The target is the CRISPR system Cms protein Csm2 from Ligilactobacillus salivarius.

Target sequence: MYNNQKSRRTYSQEKNKGNYDKVIKQKFPLKFTDESYVDEARKIIEIFEGENFEIFYNKRKKERLTNTQLRNLLAMTSAVYDEARNNGFDHVNEKIAYLKVQFIYQSGRNLAVKAFVEVAQLVELVDKIRDLKKMDDLLRFCHYMEALIAYFKYYGGADK

Starting minibinder: NSDADSSRRVIAALDRLLAILGELQDKALAEGDADAFDEDELENFIRDFLENNPDLSPSARRFFMDAVKLVRAAADAFERRFREAEDDD

Predicted starting complex, target first:
């Protein structure tokens, strides 16, 4: 019965750092193919579901990942895709760079969003898409974001 | 200085600026110390870039400054939230 106390004491000392580092360490390399991206999105959301979608630094106030935040990131992504589809990929180089800035901006406002952007590798994927200049990769990125949102809802993520 | 050349220079600068911001945030989190978050590194980079590139096209310069506003806002938001958490200790 009291063996649990030693584990709890060790956990309590590490709890002073919060769960941010624990979540970041679970980041894994993405293949990001037509065949893999949906399962990869599921695995990413499962990392956050394992922490009840709440991220905190130290013992302080927990910050929540929400459906509204994820939909905002998707809307920005979809706007870039629509521009590229209508006017060609070469017309969106700056908009793609600005999308990256927008992801980092939202990350600065909420630690759970920061962890999500990092674990989902949104910046790295945008960099790769910009370098490859392929509409199919940009479309897959939009679908990846949709898959992330779908699994977020499936696992009971909050609207707010 | 073509518009495309100005755009490439701005995009590269923003990539570096975002990397600097990320490094500062990660250092502050790892050290648990708000003083490790030195915004002067961001502002020095911005100033140096603008001084070294006075011939940017007007549209590229505007794009850079719009992005800088967001980078500054992200830095301020992070520092404020980080200091609030630190003050509870």

All structures and binding outcomes here are computer predictions, judged by how a model scores the interface, and none is measured.

What happens when the starting binder, the initial reference, takes I11→E in helix 1 and D66→W in helix 3? The result is a predicted loss. I11 rests against the target's N93, E94 and A97, whereas glutamate only grazes that area, perhaps repelled by E94. W66 adds contact with target Y98 and V101, but the binder's S7 loses its hydrogen bond to E94.

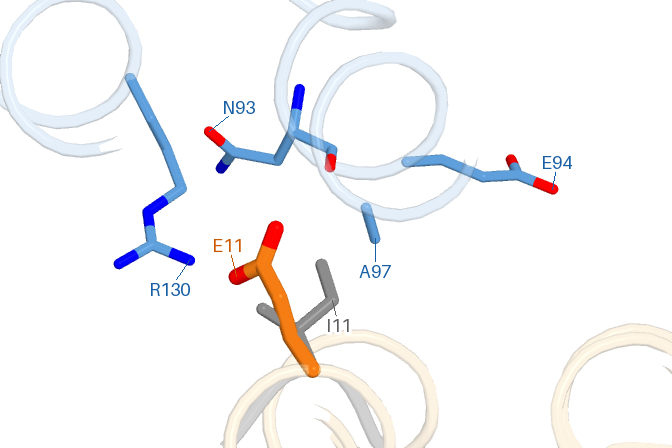
I11→E beside target N93, E94, A97 and R130, with the old side chain gray, the new one orange and target residues blue. These views use one predicted model apiece and draw its polar contacts as dashes; the discussion ignores those that don't recur across predictions.

How does V71→F in helix 3 fare with D87→Q in the tail? This design is far inferior by the score. Phenylalanine presses against target V101, which valine only brushed, and Q87 gives up a faint contact with target R60. Binder L70 loses target Y105, so the ring may disturb neighboring packing.

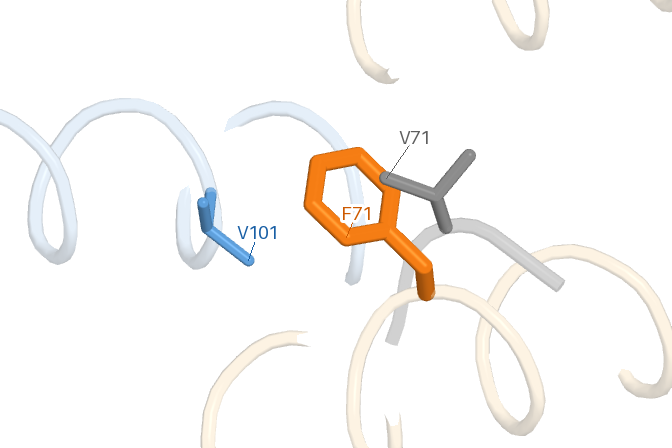
V71→F next to target V101.

What do F63→Y in helix 3 and E86→I in the tail do? Their predicted effect is negative. Tyrosine keeps phenylalanine's contacts with target E94 and Y98 and adds backbone hydrogen bonding. Position 86 trades a light touch on target R60 for contact with Y57, while binder D88 leaves R60. These contacts do not readily explain the loss.

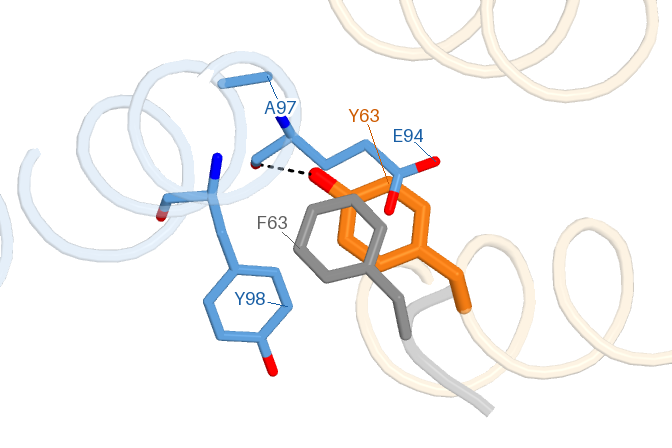
F63→Y with target E94, A97 and Y98.

What comes of S7→D in helix 1 with D88→Q in the tail? The design scores as inferior. Serine's hydrogen bond to target E94 gives way to two negative charges side by side. Q88 still lies against target R60, though without aspartate's complementary charge. Either change could contribute.

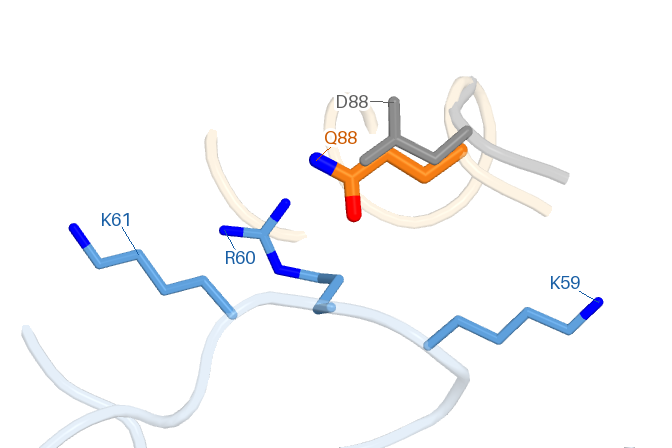
D88→Q near target K59, R60 and K61.

What does A74→E in helix 3 do alone? It brings a predicted loss. Alanine sits against target Y105, whereas glutamate meets I104 and hydrogen-bonds to the G108 backbone. Binder D26 loses its salt bridge to target K114, and A77 loses target R109, suggesting that the longer side chain shifts the fit.

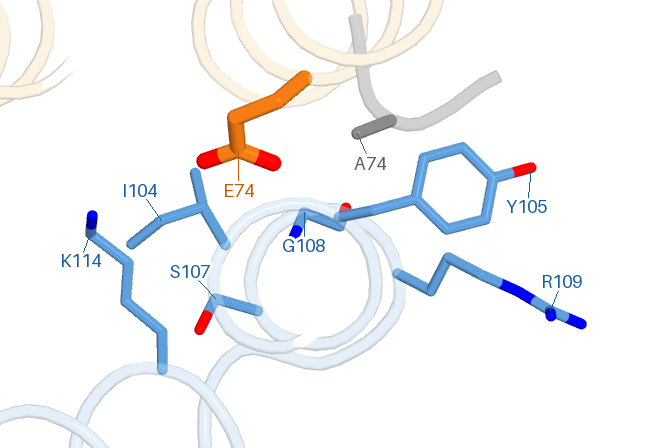
A74→E among target I104, Y105, G108 and R109.

And F63→V with D88→G? The predicted effect is strongly negative. Valine, short and branched near the backbone, loses target Y98 and scarcely reaches E94. Glycine keeps only a trace of aspartate's contact with target R60. Thinner packing at both sites is a plausible cause.

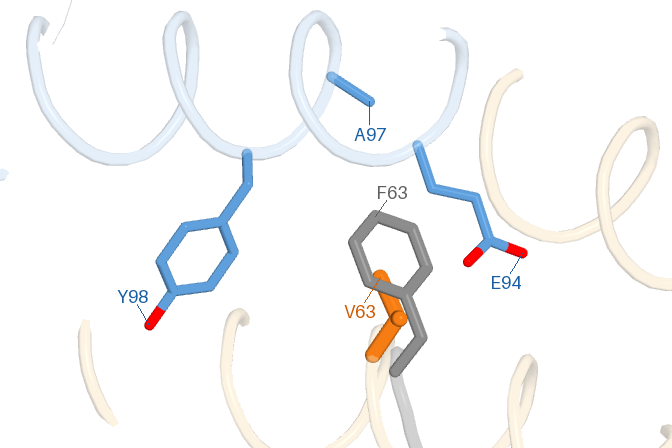
F63→V facing target E94, A97 and Y98.

How do A74→H and E86→D compare with the reference? They give a large predicted loss. Histidine extends alanine's Y105 contact to target I104 and G108, but binder F78 loses its backbone hydrogen bond to G108, and A77 parts from target R109. Position 86 stays marginal to target R60. Crowding at 74 again seems likely.

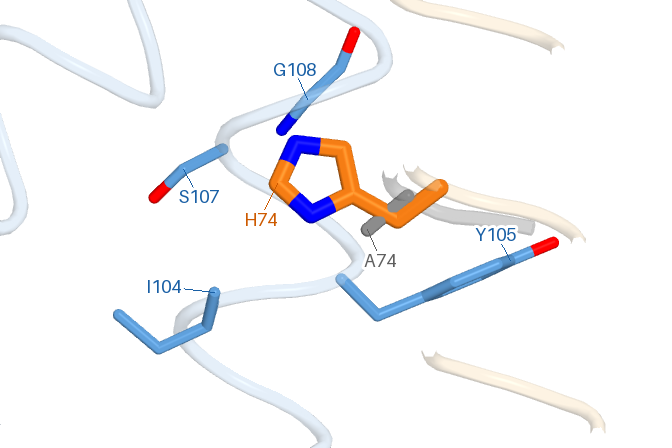
A74→H with target I104, Y105, S107 and G108.

What follows from G32→D, in the loop after helix 1, with F63→L? The pair is superior by the score and becomes the reference. Glycine had no lasting target contact, but aspartate hydrogen-bonds to N58 and forms a salt bridge with R60, suiting this basic target loop. Leucine preserves the packing against target E94 and Y98, and binder F82 now engages R60. Neither substitution can be credited alone.

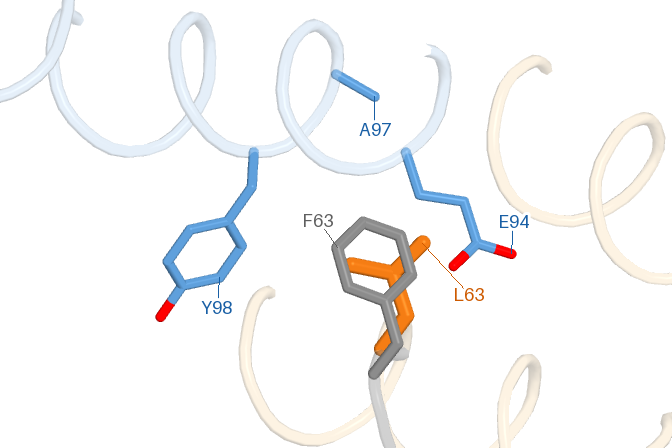
F63→L beside target E94, A97 and Y98.

What about A74→T and F82→M, both in helix 3? The score is essentially unchanged, and the reference stays. Threonine, still fairly small, keeps alanine's contact with target Y105. Methionine retains phenylalanine's packing and backbone hydrogen bond with target R60. Some contacts lapse elsewhere, including binder L21 with target I104, at no evident net cost.

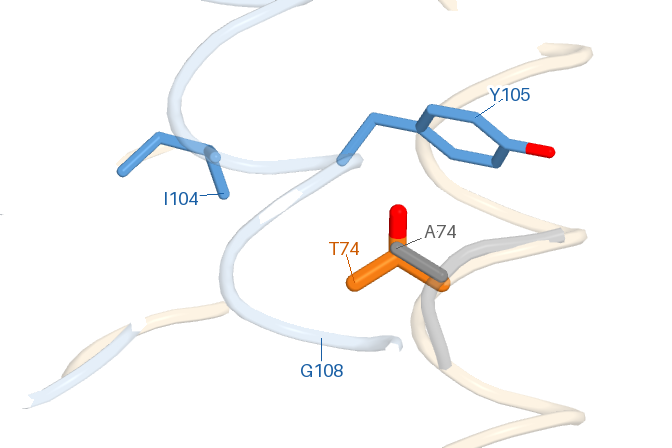
A74→T near target I104, Y105 and G108.

What does A67→S in helix 3 do by itself? It yields a predicted gain and is carried forward. Alanine touches target Y98 and V101, while the similarly small but polar serine touches only V101. No new hydrogen bond appears, so the contacts leave this gain unexplained.

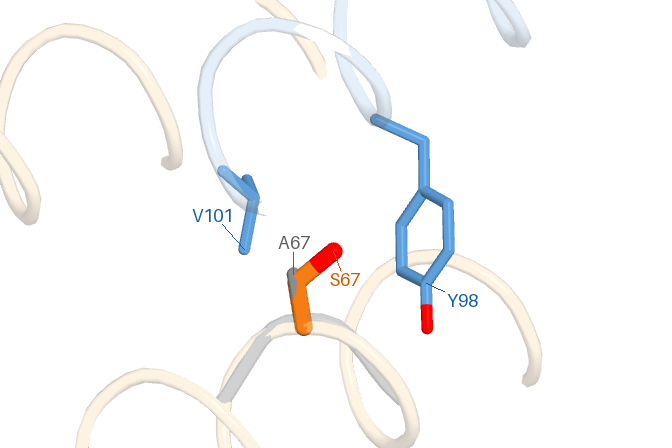
A67→S with target Y98 and V101.

How does the binder respond to S2→P in helix 1 and A73→E in helix 3? The predicted effect is neutral, and neither is retained here. Position 2 has no consistent target contact either way. Glutamate adds a hydrogen bond to alanine's packing against target Y105, while binder E86 loses target R60.

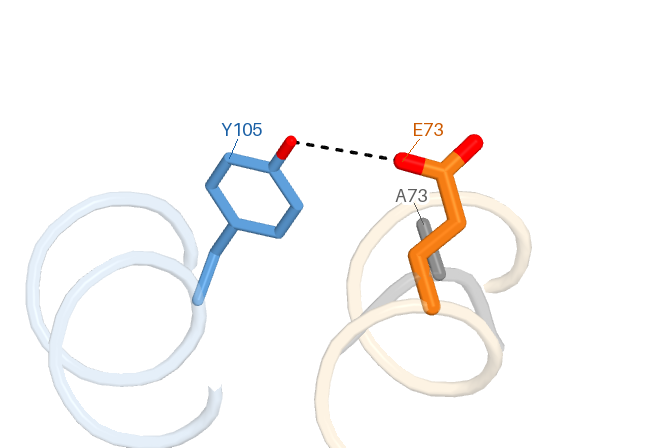
A73→E next to target Y105.

What results from S67→D with F82→V? A large loss is predicted. Aspartate still touches target V101, placing a charge against a nonpolar side chain, which is usually costly. Valine loses phenylalanine's hold on target R60, and binder D32's salt bridge to R60 also disappears. Both sites may share the blame.

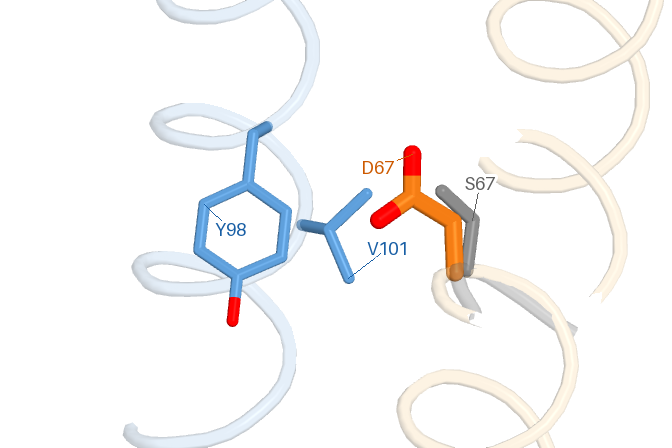
S67→D near target Y98 and V101, with the old binder laid onto the new pose.

Where do L63→I and R81→K, both in helix 3, lead? To a design far inferior by the score. Isoleucine keeps target E94 but, like valine, loses Y98. Lysine preserves the salt bridge to the target's E63 and a hydrogen bond to the R109 backbone. It lacks arginine's bond to G108 and packing against R109 and N110, so shape may matter as well as charge.

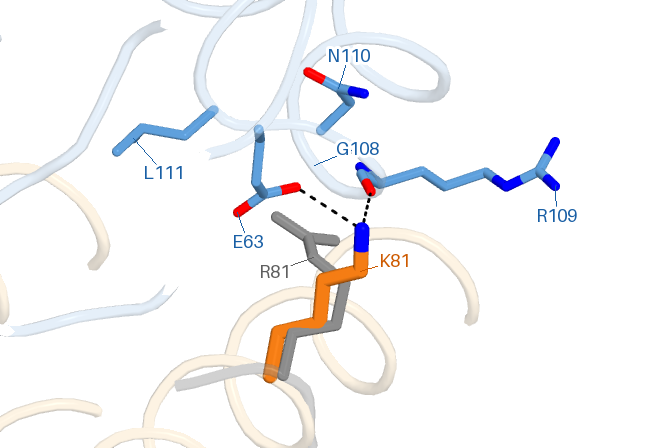
R81→K among target E63, G108, R109 and N110.

What happens with L21→F in helix 1, A73→E and E86→L together? The design is superior by the score and becomes the reference. Leucine 21 only skimmed target I104, while phenylalanine covers I104 and G108, where glycine leaves room for a ring. E73 lies against target Y105, as alanine did, and position 86 leaves target R60 to graze K59. Fuller packing at 21 may help, but its effect is not isolated.

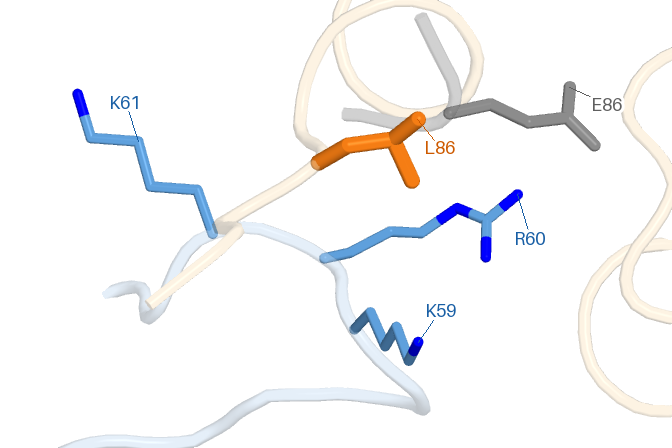
E86→L by target K59, R60 and K61, with the old binder laid onto the new pose.

What is the effect of E51→A in helix 2 with E73→D and F82→L? There is no clear predicted change, so the reference stands. Position 51 stays clear of the target, and the shorter aspartate hardly reaches target Y105. Leucine exchanges phenylalanine's R60 contacts for target Y57, which may compensate.

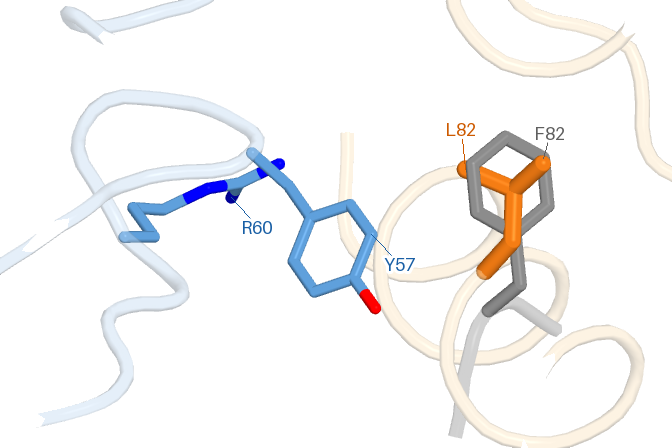
F82→L with target Y57 and R60.

The best design overall carries L21→F, G32→D, F63→L, A67→S, A73→E and E86→L. It is far superior to the start by the score, and its interface is predicted with confidence.

Final sequence: NSDADSSRRVIAALDRLLAIFGELQDKALAEDDADAFDEDELENFIRDFLENNPDLSPSARRLFMDSVKLVREAADAFERRFREALDDD

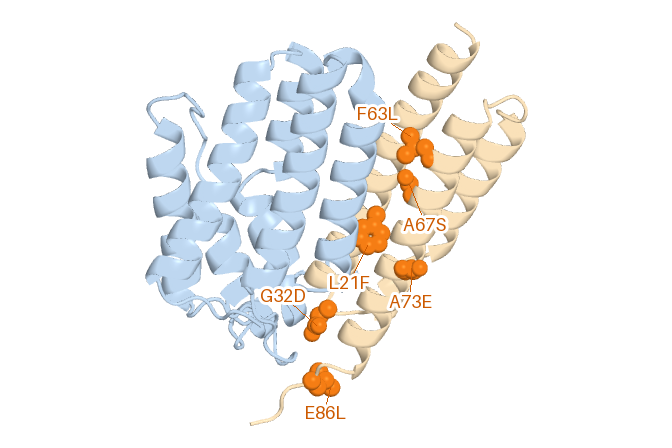
The whole final complex, with the target pale blue, the binder pale orange and the changed side chains as orange spheres.

For this target, the predictions favor mainly nonpolar packing along its helix from N93 to G108, supplied by binder I11, L18, F21, L63 and L70. Position 63 appears best served by a hydrophobic side chain that reaches target Y98. Small residues suit binder positions 67 and 74, with serine preferred over alanine at 67 and alanine or threonine accepted at 74. Position 82 seems to take phenylalanine, methionine or leucine against the target's Y57 to R60 loop.

Around this core, the favored design pairs binder D15 with target K100 and R130, D26 with K114, D32 with R60, and R81 with E63, while binder S7 hydrogen-bonds to target E94. D15, L18, D26 and L70 are never varied, so their roles rest on modelled contacts alone.

The clearest substitution to avoid is glutamate at 74. Since the other losses involve paired changes, the predictions argue more tentatively against acids at 7, 11 and 67, bulky rings at 71 and 74, valine, isoleucine or tyrosine at 63, lysine at 81 and valine at 82.